The target was Amoebiasin-2 from Entamoeba.

Target sequence: MKQFIFFALLCTSTYAAIHILTEKEDHATLHISFNDLIKIQLRTNPSTGYAWNIEYPTDTFSLSQDTIKAEPHPSGMVGFPSIREIQLKPLKVGTTTIKLGYSRPWEKGKEPLRSLTYSVVIR

Starting minibinder: QKLEKIIEKFREYLKKKGKSVDEKIMRKYAKKYLEKSGDPEKTLIKLKFVVRNAPEPSQYEKYWESLLQ

Computed backbone of the complex, before any changes:
Amino acid sequence: MKQFIFFALLCTSTYAAIHILTEKEDHATLHISFNDLIKIQLRTNPSTGYAWNIEYPTDTFSLSQDTIKAEPHPSGMVGFPSIREIQLKPLKVGTTTIKLGYSRPWEKGKEPLRSLTYSVVIR
Amino acid sequence: QKLEKIIEKFREYLKKKGKSVDEKIMRKYAKKYLEKSGDPEKTLIKLKFVVRNAPEPSQYEKYWESLLQ
Repeated sequence: MKQFIFFALLCTSTYAAIHILTEKEDHATLHISFNDLIKIQLRTNPSTGYAWNIEYPTDTFSLSQDTIKAEPHPSGMVGFPSIREIQLKPLKVGTTTIKLGYSRPWEKGKEPLRSLTYSVVIR
Repeated sequence: QKLEKIIEKFREYLKKKGKSVDEKIMRKYAKKYLEKSGDPEKTLIKLKFVVRNAPEPSQYEKYWESLLQ
């Protein structure tokens, strides 16, 4: 009977929480467990030529989703904001950073219009 | 010459991404961008930018048009 108790404790797996990061969490520190997911949701307007570029250690995260979804707007119009959604999955524990810059890729050497930094502690 | 090289590189990019674009449309915007900037590298970057950043392929032409300004 005591063997059942031990087995039940080993059978519990913590299910993934999804941690949402937006521009509001710039410079924040996020604490997550190894089985959690990070979902970055950022406004973007590609009709202006600006897009987010993401930097993260590829030995620490894998990219599991990267999509752009249009927000509702009058039919046939461009120039309305879209939402870029990037999902990262931890590959190892530790402390790391994720950086993003909002820029036009053909404007070499120019400072990004916006920059974001997230600190992440993976346990 | 420059135009044809740009279009060849963009076709390779589209094939890599599993996308297709009408030849007349891609040539139209490649020509317009090259005429405006004179820079084949910038032209190719703008063509690719729309494929990467538009929510869906039906919007490519409108986004290419918006980037002419």

Every structure described here, and every gain, loss or lack of change, was computed rather than measured.

## Mutant 1: F49Y, P55Y

In the binder's helix 3, F49 sat against target residues P46, G49, Y50, A51, P105 and W106, while loop residue P55 touched target A70. With both swapped to tyrosine, the modelled interaction got much weaker, and the parent sequence was kept.

Y49 retained the ring contacts and hydrogen-bonded to the backbone of target P46, G49 and Y50, but Y55 found no lasting partner. Contacts also shifted elsewhere: binder E56 gained a hydrogen bond to target H73, while binder L67 left target W106. Removing the proline may have rearranged the loop and helix 4.

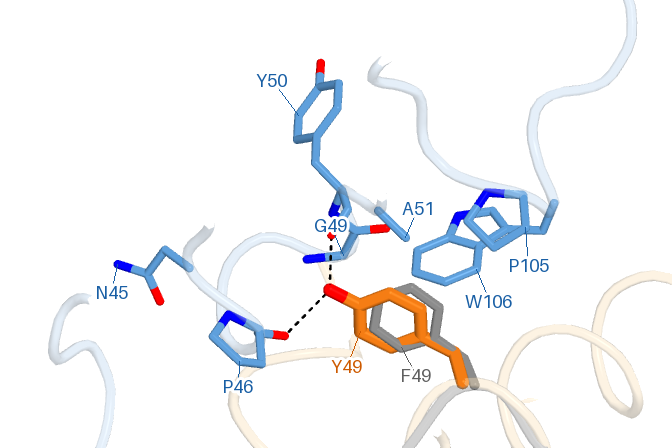
F49Y near target P46, G49 and Y50, with the old side chain gray, the new one orange and target residues blue. The close-ups each come from a single predicted structure, whose polar contacts are dashed; the description keeps to bonds found in a majority of the models.

## Mutant 2: Q1S, I45A

Binder Q1 made no consistent target contact, whereas I45 in helix 3 leaned on target P105 and W106. Predicted binding stayed about the same, and neither swap was adopted. A45 still reached W106 but not P105, suggesting that the larger side chain was dispensable in this background.

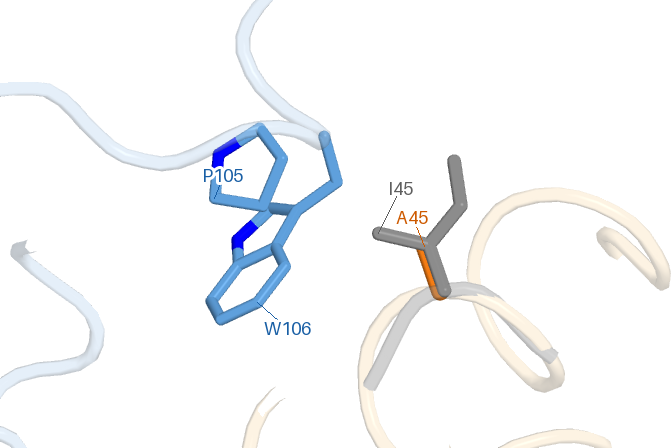
I45A beside target P105 and W106.

## Mutant 3: E41R, F49G, Y63F

Binder E41 formed a salt bridge with target K108, F49 filled the site between target P46 and W106, and Y63 in helix 4 covered target P46, S47 and V78. This mutant was a far poorer predicted binder and was dropped. No reliable binding arrangement emerged. Losing the ring at 49 and putting a positive charge near K108 were both plausible causes.

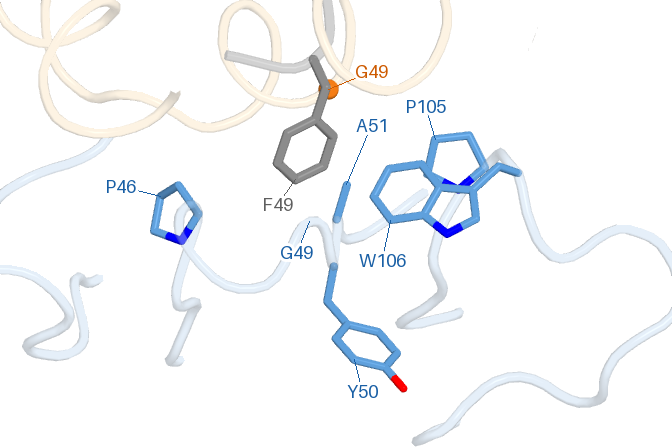
F49G among target P46, Y50, P105 and W106.

## Mutant 4: Y63Q, L67Q

Both swaps fell in helix 4, where Y63 lay against target P46, S47 and V78, and L67 against target W106. The modelled interaction became much weaker, so the parent sequence stood. The binder could not be placed with confidence. Polar glutamines were probably poor cover for these largely nonpolar surfaces.

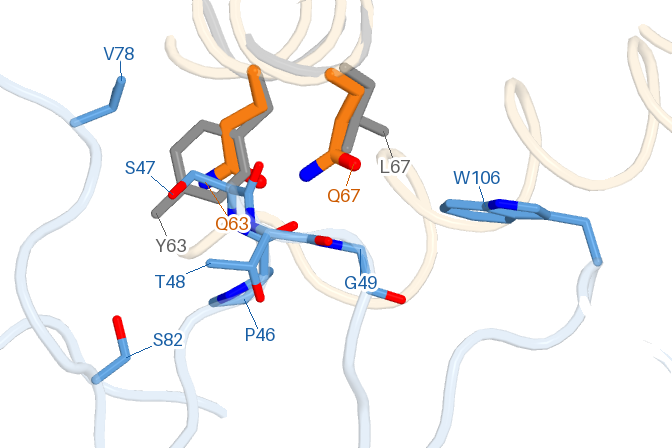
L67Q and Y63Q overlaid on the parent's pose, near target P46, S47, V78 and W106.

## Mutant 5: R52V, N53L

At the end of helix 3, R52 grazed target I68, and N53 contacted target P46 and I68. The mutant was expected to be a much weaker binder and was set aside. Its position on the target was uncertain, so contacts could not explain why two hydrophobic swaps fared badly beside a nonpolar patch.

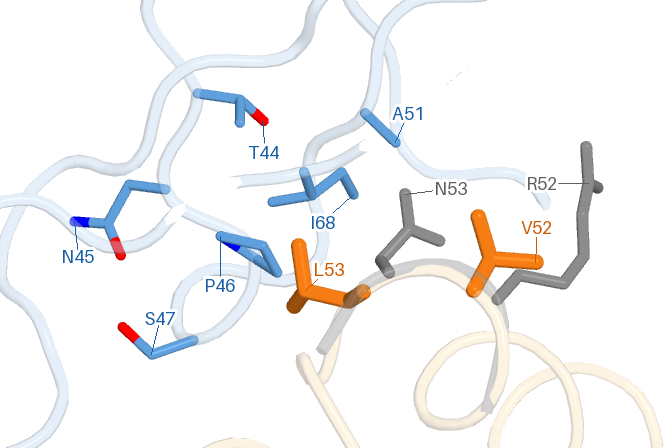
N53L and R52V overlaid on the parent's pose, near target P46, A51 and I68.

## Mutant 6: N53Q, Y63L, S66G

Binder N53 touched target P46 and I68, Y63 touched target P46, S47 and V78, and S66 hydrogen-bonded to the backbone of target S47. Together the swaps gave a better predicted binder, which became the parent sequence.

The longer Q53 added target A51, and L63 exchanged V78 for target F80. G66 made no lasting contact, while binder P55 picked up target K69 and binder Q59 reached F80. Broader packing seemingly outweighed the lost hydrogen bond, although no single swap could be credited.

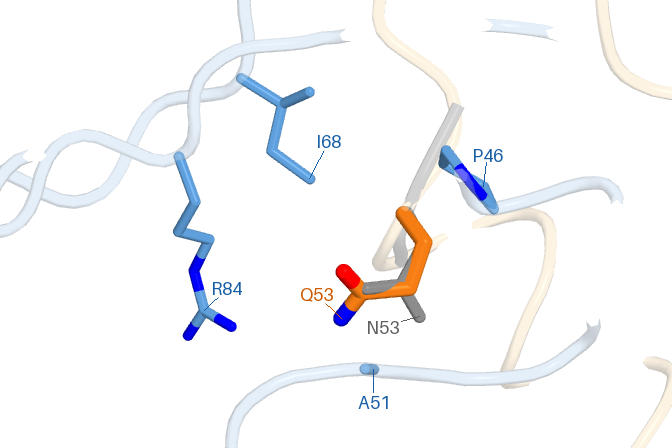
N53Q with target P46, A51, I68 and R84.

## Mutant 7: I45L, F49W

Binder I45 and F49 shared target P105 and W106, with F49 also reaching target P46, G49, Y50 and A51. The modelled interaction weakened sharply, and both swaps were discarded. There was no dependable model of the complex. Tryptophan may have been too large for the site, though the altered branching at 45 could also have mattered.

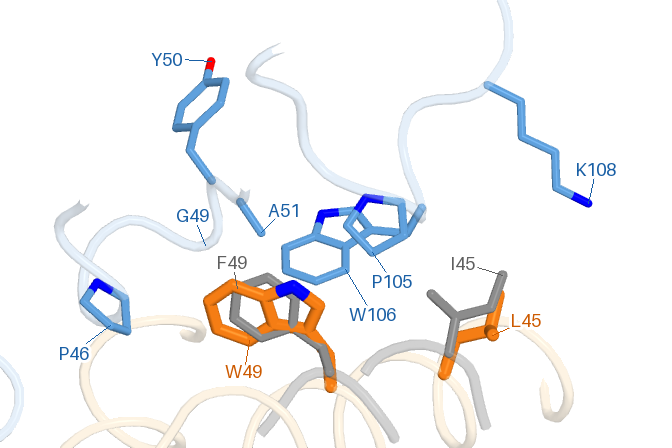
F49W and I45L near target P46, P105 and W106.

## Mutant 8: I45A, Q59N, L63Y

In the parent sequence, I45 met target P105 and W106, Q59 met target F80, and L63 met target P46, S47 and F80. The result was a much poorer predicted binder that went no further. A45 only brushed W106, and neither N59 nor Y63 held F80, although binder K62 gained target V78. Since I45A had been tolerated in mutant 2, losing F80 seemed the likelier problem.

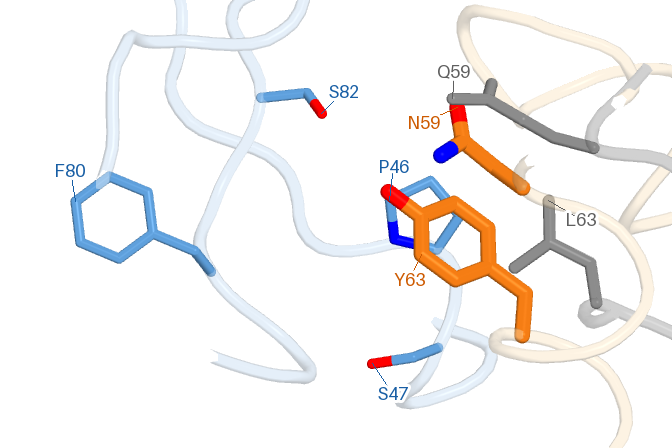
L63Y and Q59N near target P46, S47 and F80.

## Mutant 9: K42E, F49Y

K42 in helix 3 rested on target W106, and F49 occupied its site between target P46 and W106. The modelled interaction got stronger, and both swaps entered the parent sequence.

E42 still touched W106. Y49 preserved the phenylalanine's packing and added hydrogen bonds to the backbone of target P46, G49 and Y50, so its hydroxyl plausibly satisfied polar groups around the ring. Glutamate might also have suited the nearby target K108, though no salt bridge from E42 appeared. The same tyrosine bonds had formed in mutant 1, which pointed to P55Y or the different background as the trouble there.

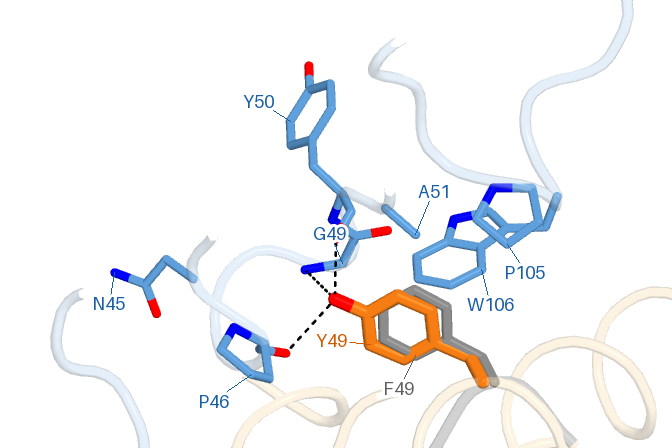
F49Y with target P46, G49, Y50 and W106.

## Mutant 10: K46E, Y49W

Binder K46 lay along target W106, and Y49 held its hydrogen bonds to the target backbone. This pair of swaps was expected to give a far weaker binder and was rejected.

The binder docked differently, with E46 forming a salt bridge to target R43 but sitting near the like-charged target E23, and W49 against target R43 and Y102. These new contacts probably reflected a poor fit at the original site.

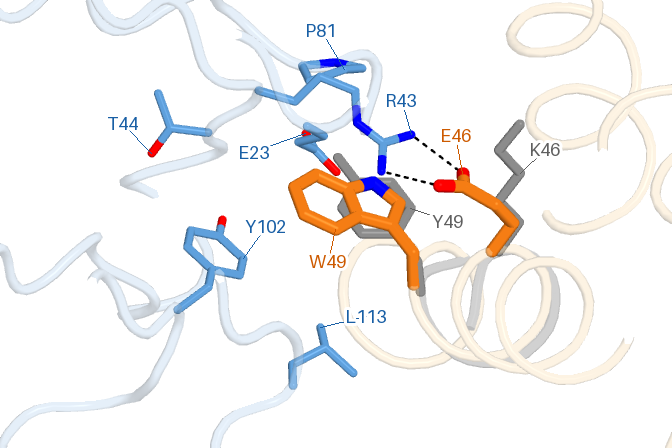
Y49W and K46E near target E23, R43 and Y102, with the old binder overlaid on the new pose.

## Mutant 11: K46W, Y49F

These swaps replaced the lysine beside target W106 and the tyrosine bonded to target P46, G49 and Y50. Predicted binding fell steeply, leaving the parent sequence unchanged. No trustworthy placement was found. Phenylalanine lacks the hydroxyl, but earlier parents had accommodated it, so a bulky tryptophan at 46 likely added to the damage.

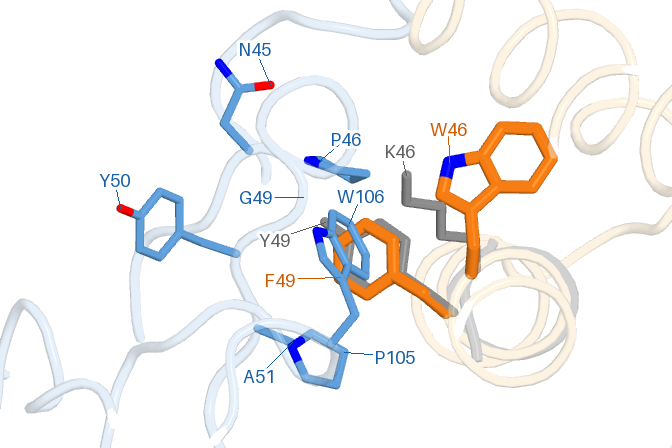
Y49F and K46W overlaid on the parent's pose, near target P46, Y50 and W106.

## Mutant 12: I45Q, Q53K

Binder I45 contacted target P105 and W106, and Q53 contacted target P46, A51 and I68. A much poorer predicted binder resulted, and it was not kept. Its docking was unresolved. Both sites were nonpolar, so an amide at 45 or a full charge at 53 may have been costly to bury.

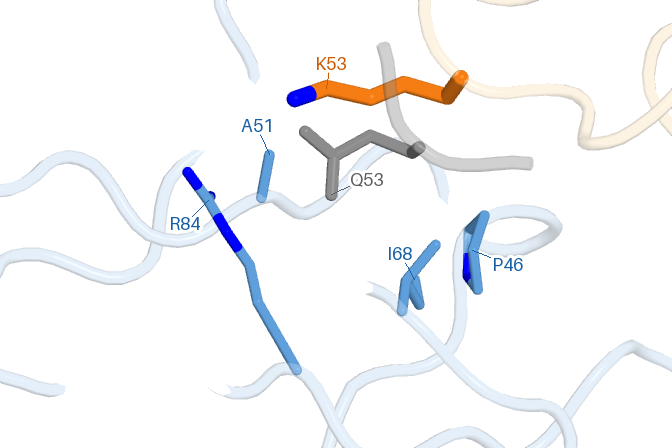
Q53K near target P46, A51, I68 and R84.

## Mutant 13: K46V, Y49L, Q59V

Binder K46 flanked target W106 and Y49 bonded to the target backbone, while Q59 had no stable partner in this parent sequence. The modelled interaction was far weaker, and none of the swaps survived. The complex was too uncertain to interpret, but leucine offers neither a flat ring nor a hydroxyl, and valine may have been too short to reach W106.

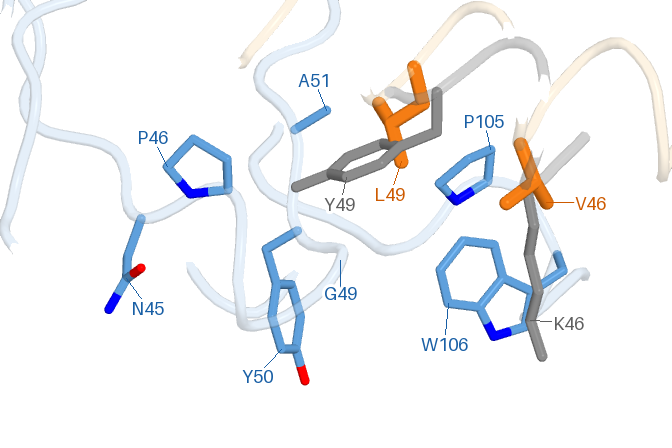
Y49L and K46V near target G49, Y50, P105 and W106.

## Mutant 14: E42K, L63Y

Two starting residues returned, replacing E42 against target W106 and L63 against target P46 and S47. The mutant was expected to be a much weaker binder, so the parent sequence remained. Even with Y49 present, it had no convincing bound position. This suggested that E42, L63 or both had contributed to the earlier gains.

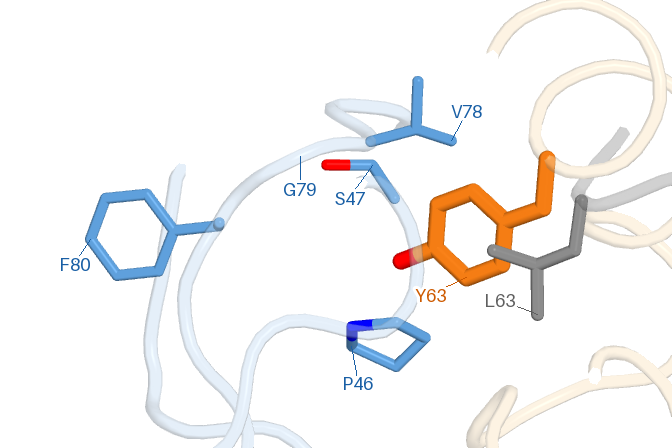
L63Y near target P46, S47, V78 and F80.

## Mutant 15: E42L, P55L

Binder E42 touched target W106, and P55 lay across I68, K69 and A70 on a target strand. With leucine at both positions, the modelled interaction got much weaker, and the mutant was dropped.

L42 kept W106, but L55 lost I68, and binder Q53 came away from target P46 and I68. As in mutant 1, proline's rigidity may have been needed to position its neighbours, although the lost charge at 42 could have contributed.

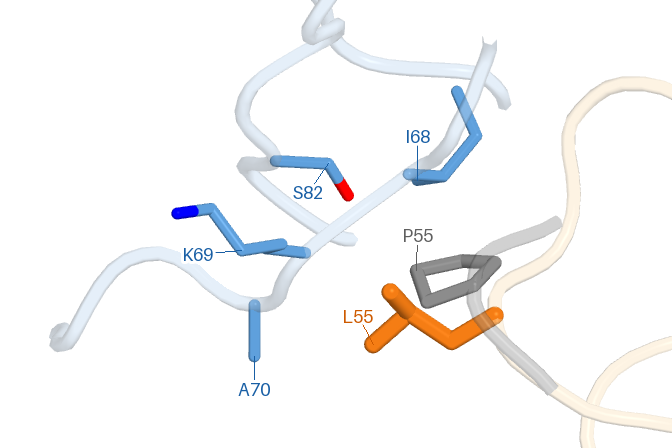
P55L beside target I68, K69 and A70.

## Mutant 16: E42K, Y49F, L63Y

These reversions affected E42 on target W106, Y49 with its backbone hydrogen bonds, and L63 on target P46 and S47. They produced a far poorer predicted binder and were not retained.

K42 and F49 maintained the packing, but the hydrogen bonds disappeared, Y63 held only P46, and binder P55 lost target K69. The missing hydroxyl and reduced packing probably both counted. Like mutants 8 and 14, this one argued against restoring tyrosine at 63, though that swap was never made alone.

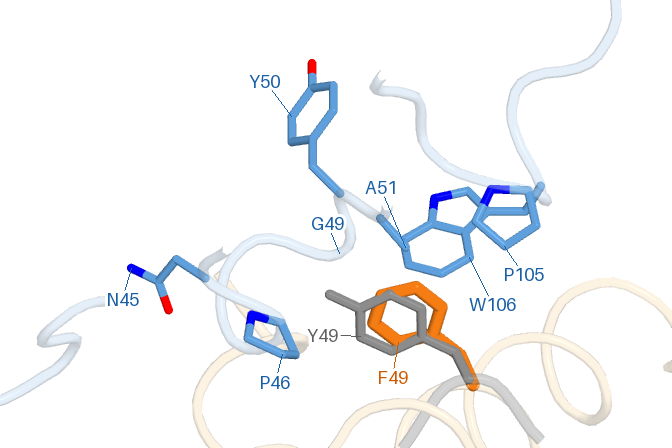
Y49F among target P46, G49, Y50 and W106.

## Mutant 17: E41W, Y49E, L67K

Binder E41 paired with target K108, Y49 filled the site between target P46 and W106, and L67 also touched W106. The modelled interaction weakened greatly, and the parent sequence was kept. No clear binding mode emerged. Each swap had a plausible cost: W41 could not form the salt bridge, while E49 and K67 brought charges to largely nonpolar surfaces.

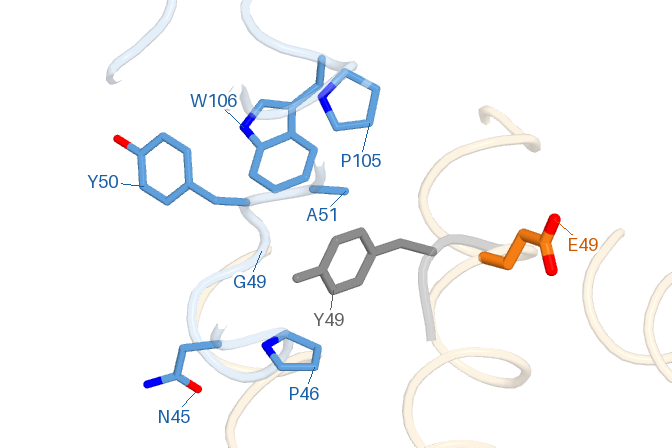
Y49E near target P46, Y50, P105 and W106.

## Mutant 18: E42W, K46I

Binder E42 and K46, one helical turn apart, both contacted target W106. The mutant was a much poorer predicted binder and was abandoned. Without a reliable structure, the cause remained unclear. Flexible charged side chains may suit this spot because their carbon chains can lie on the ring while their tips stay in water.

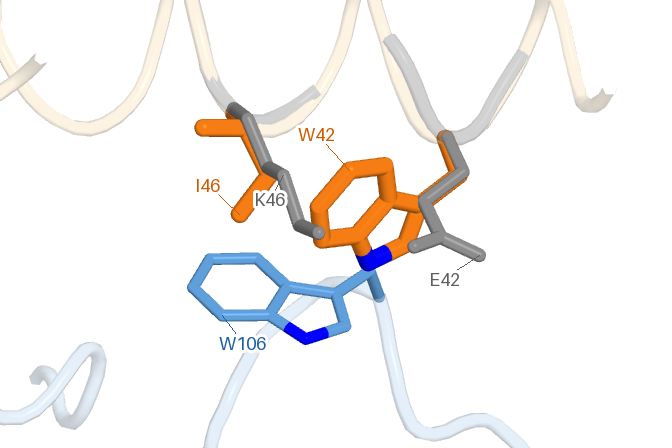
E42W and K46I overlaid on the parent's pose, beside target W106.

## Mutant 19: R52E, Q59I

Binder R52 only skimmed target N53 and I68, and Q59 in helix 4 had no persistent contact. This mutant was expected to be a stronger binder, and both swaps were carried forward.

I59 settled against target F80, E52 still just grazed I68, and binder Q53 lost target P46. A hydrophobic side chain on the F80 ring was the most visible explanation, but the charge reversal at 52 might also have helped.

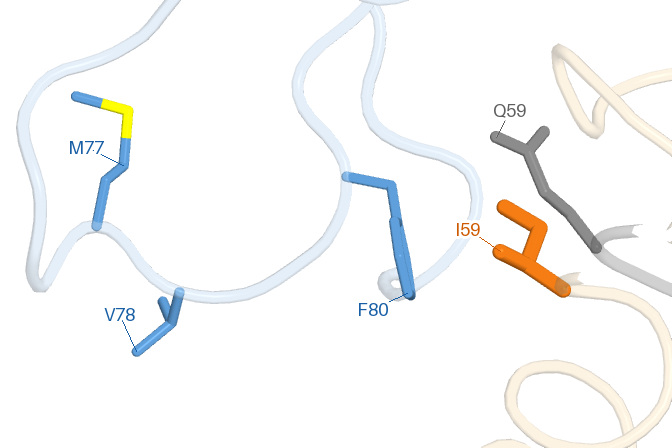
Q59I near target M77, V78 and F80.

## What the predictions favor

Mutant 19 was the best design overall and a far better predicted binder than the start. It carried K42E, F49Y, R52E, N53Q, Q59I, Y63L and S66G.

Final sequence: QKLEKIIEKFREYLKKKGKSVDEKIMRKYAKKYLEKSGDPEETLIKLKYVVEQAPEPSIYEKLWEGLLQ

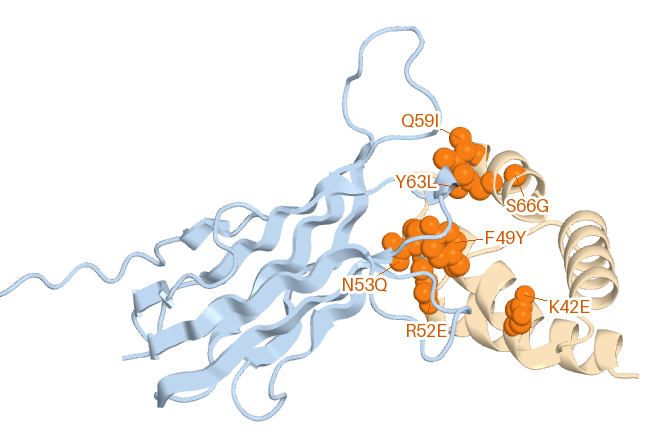
The final complex, with the target pale blue, the binder pale orange and side chains that differ from the start as orange spheres.

The predictions favor tyrosine at binder position 49, with its ring between target P46, P105 and W106 and its hydroxyl bonded to the target backbone. Around W106, they favor aliphatic side chains at binder 45 and 67, with glutamate at 42 and lysine at 46. Alanine at 45 was tolerated in the starting background.

Along the target's I68 to A70 strand, the preferred binder residues are glutamine at 53 and proline at 55. Target F80 appears to suit medium-sized hydrophobic partners, here binder I59 and L63, with L63 also covering target P46 and S47. The hydrogen bond from binder S66 could be given up.

The predictions argue against tryptophan or nonaromatic residues at binder 49, replacing the proline at 55, polar or charged residues at 45 and 67, and making 42 or 46 hydrophobic simply because a tryptophan lies opposite. All of these swaps came in combinations, so each preference is an inference that may depend on the rest of the sequence.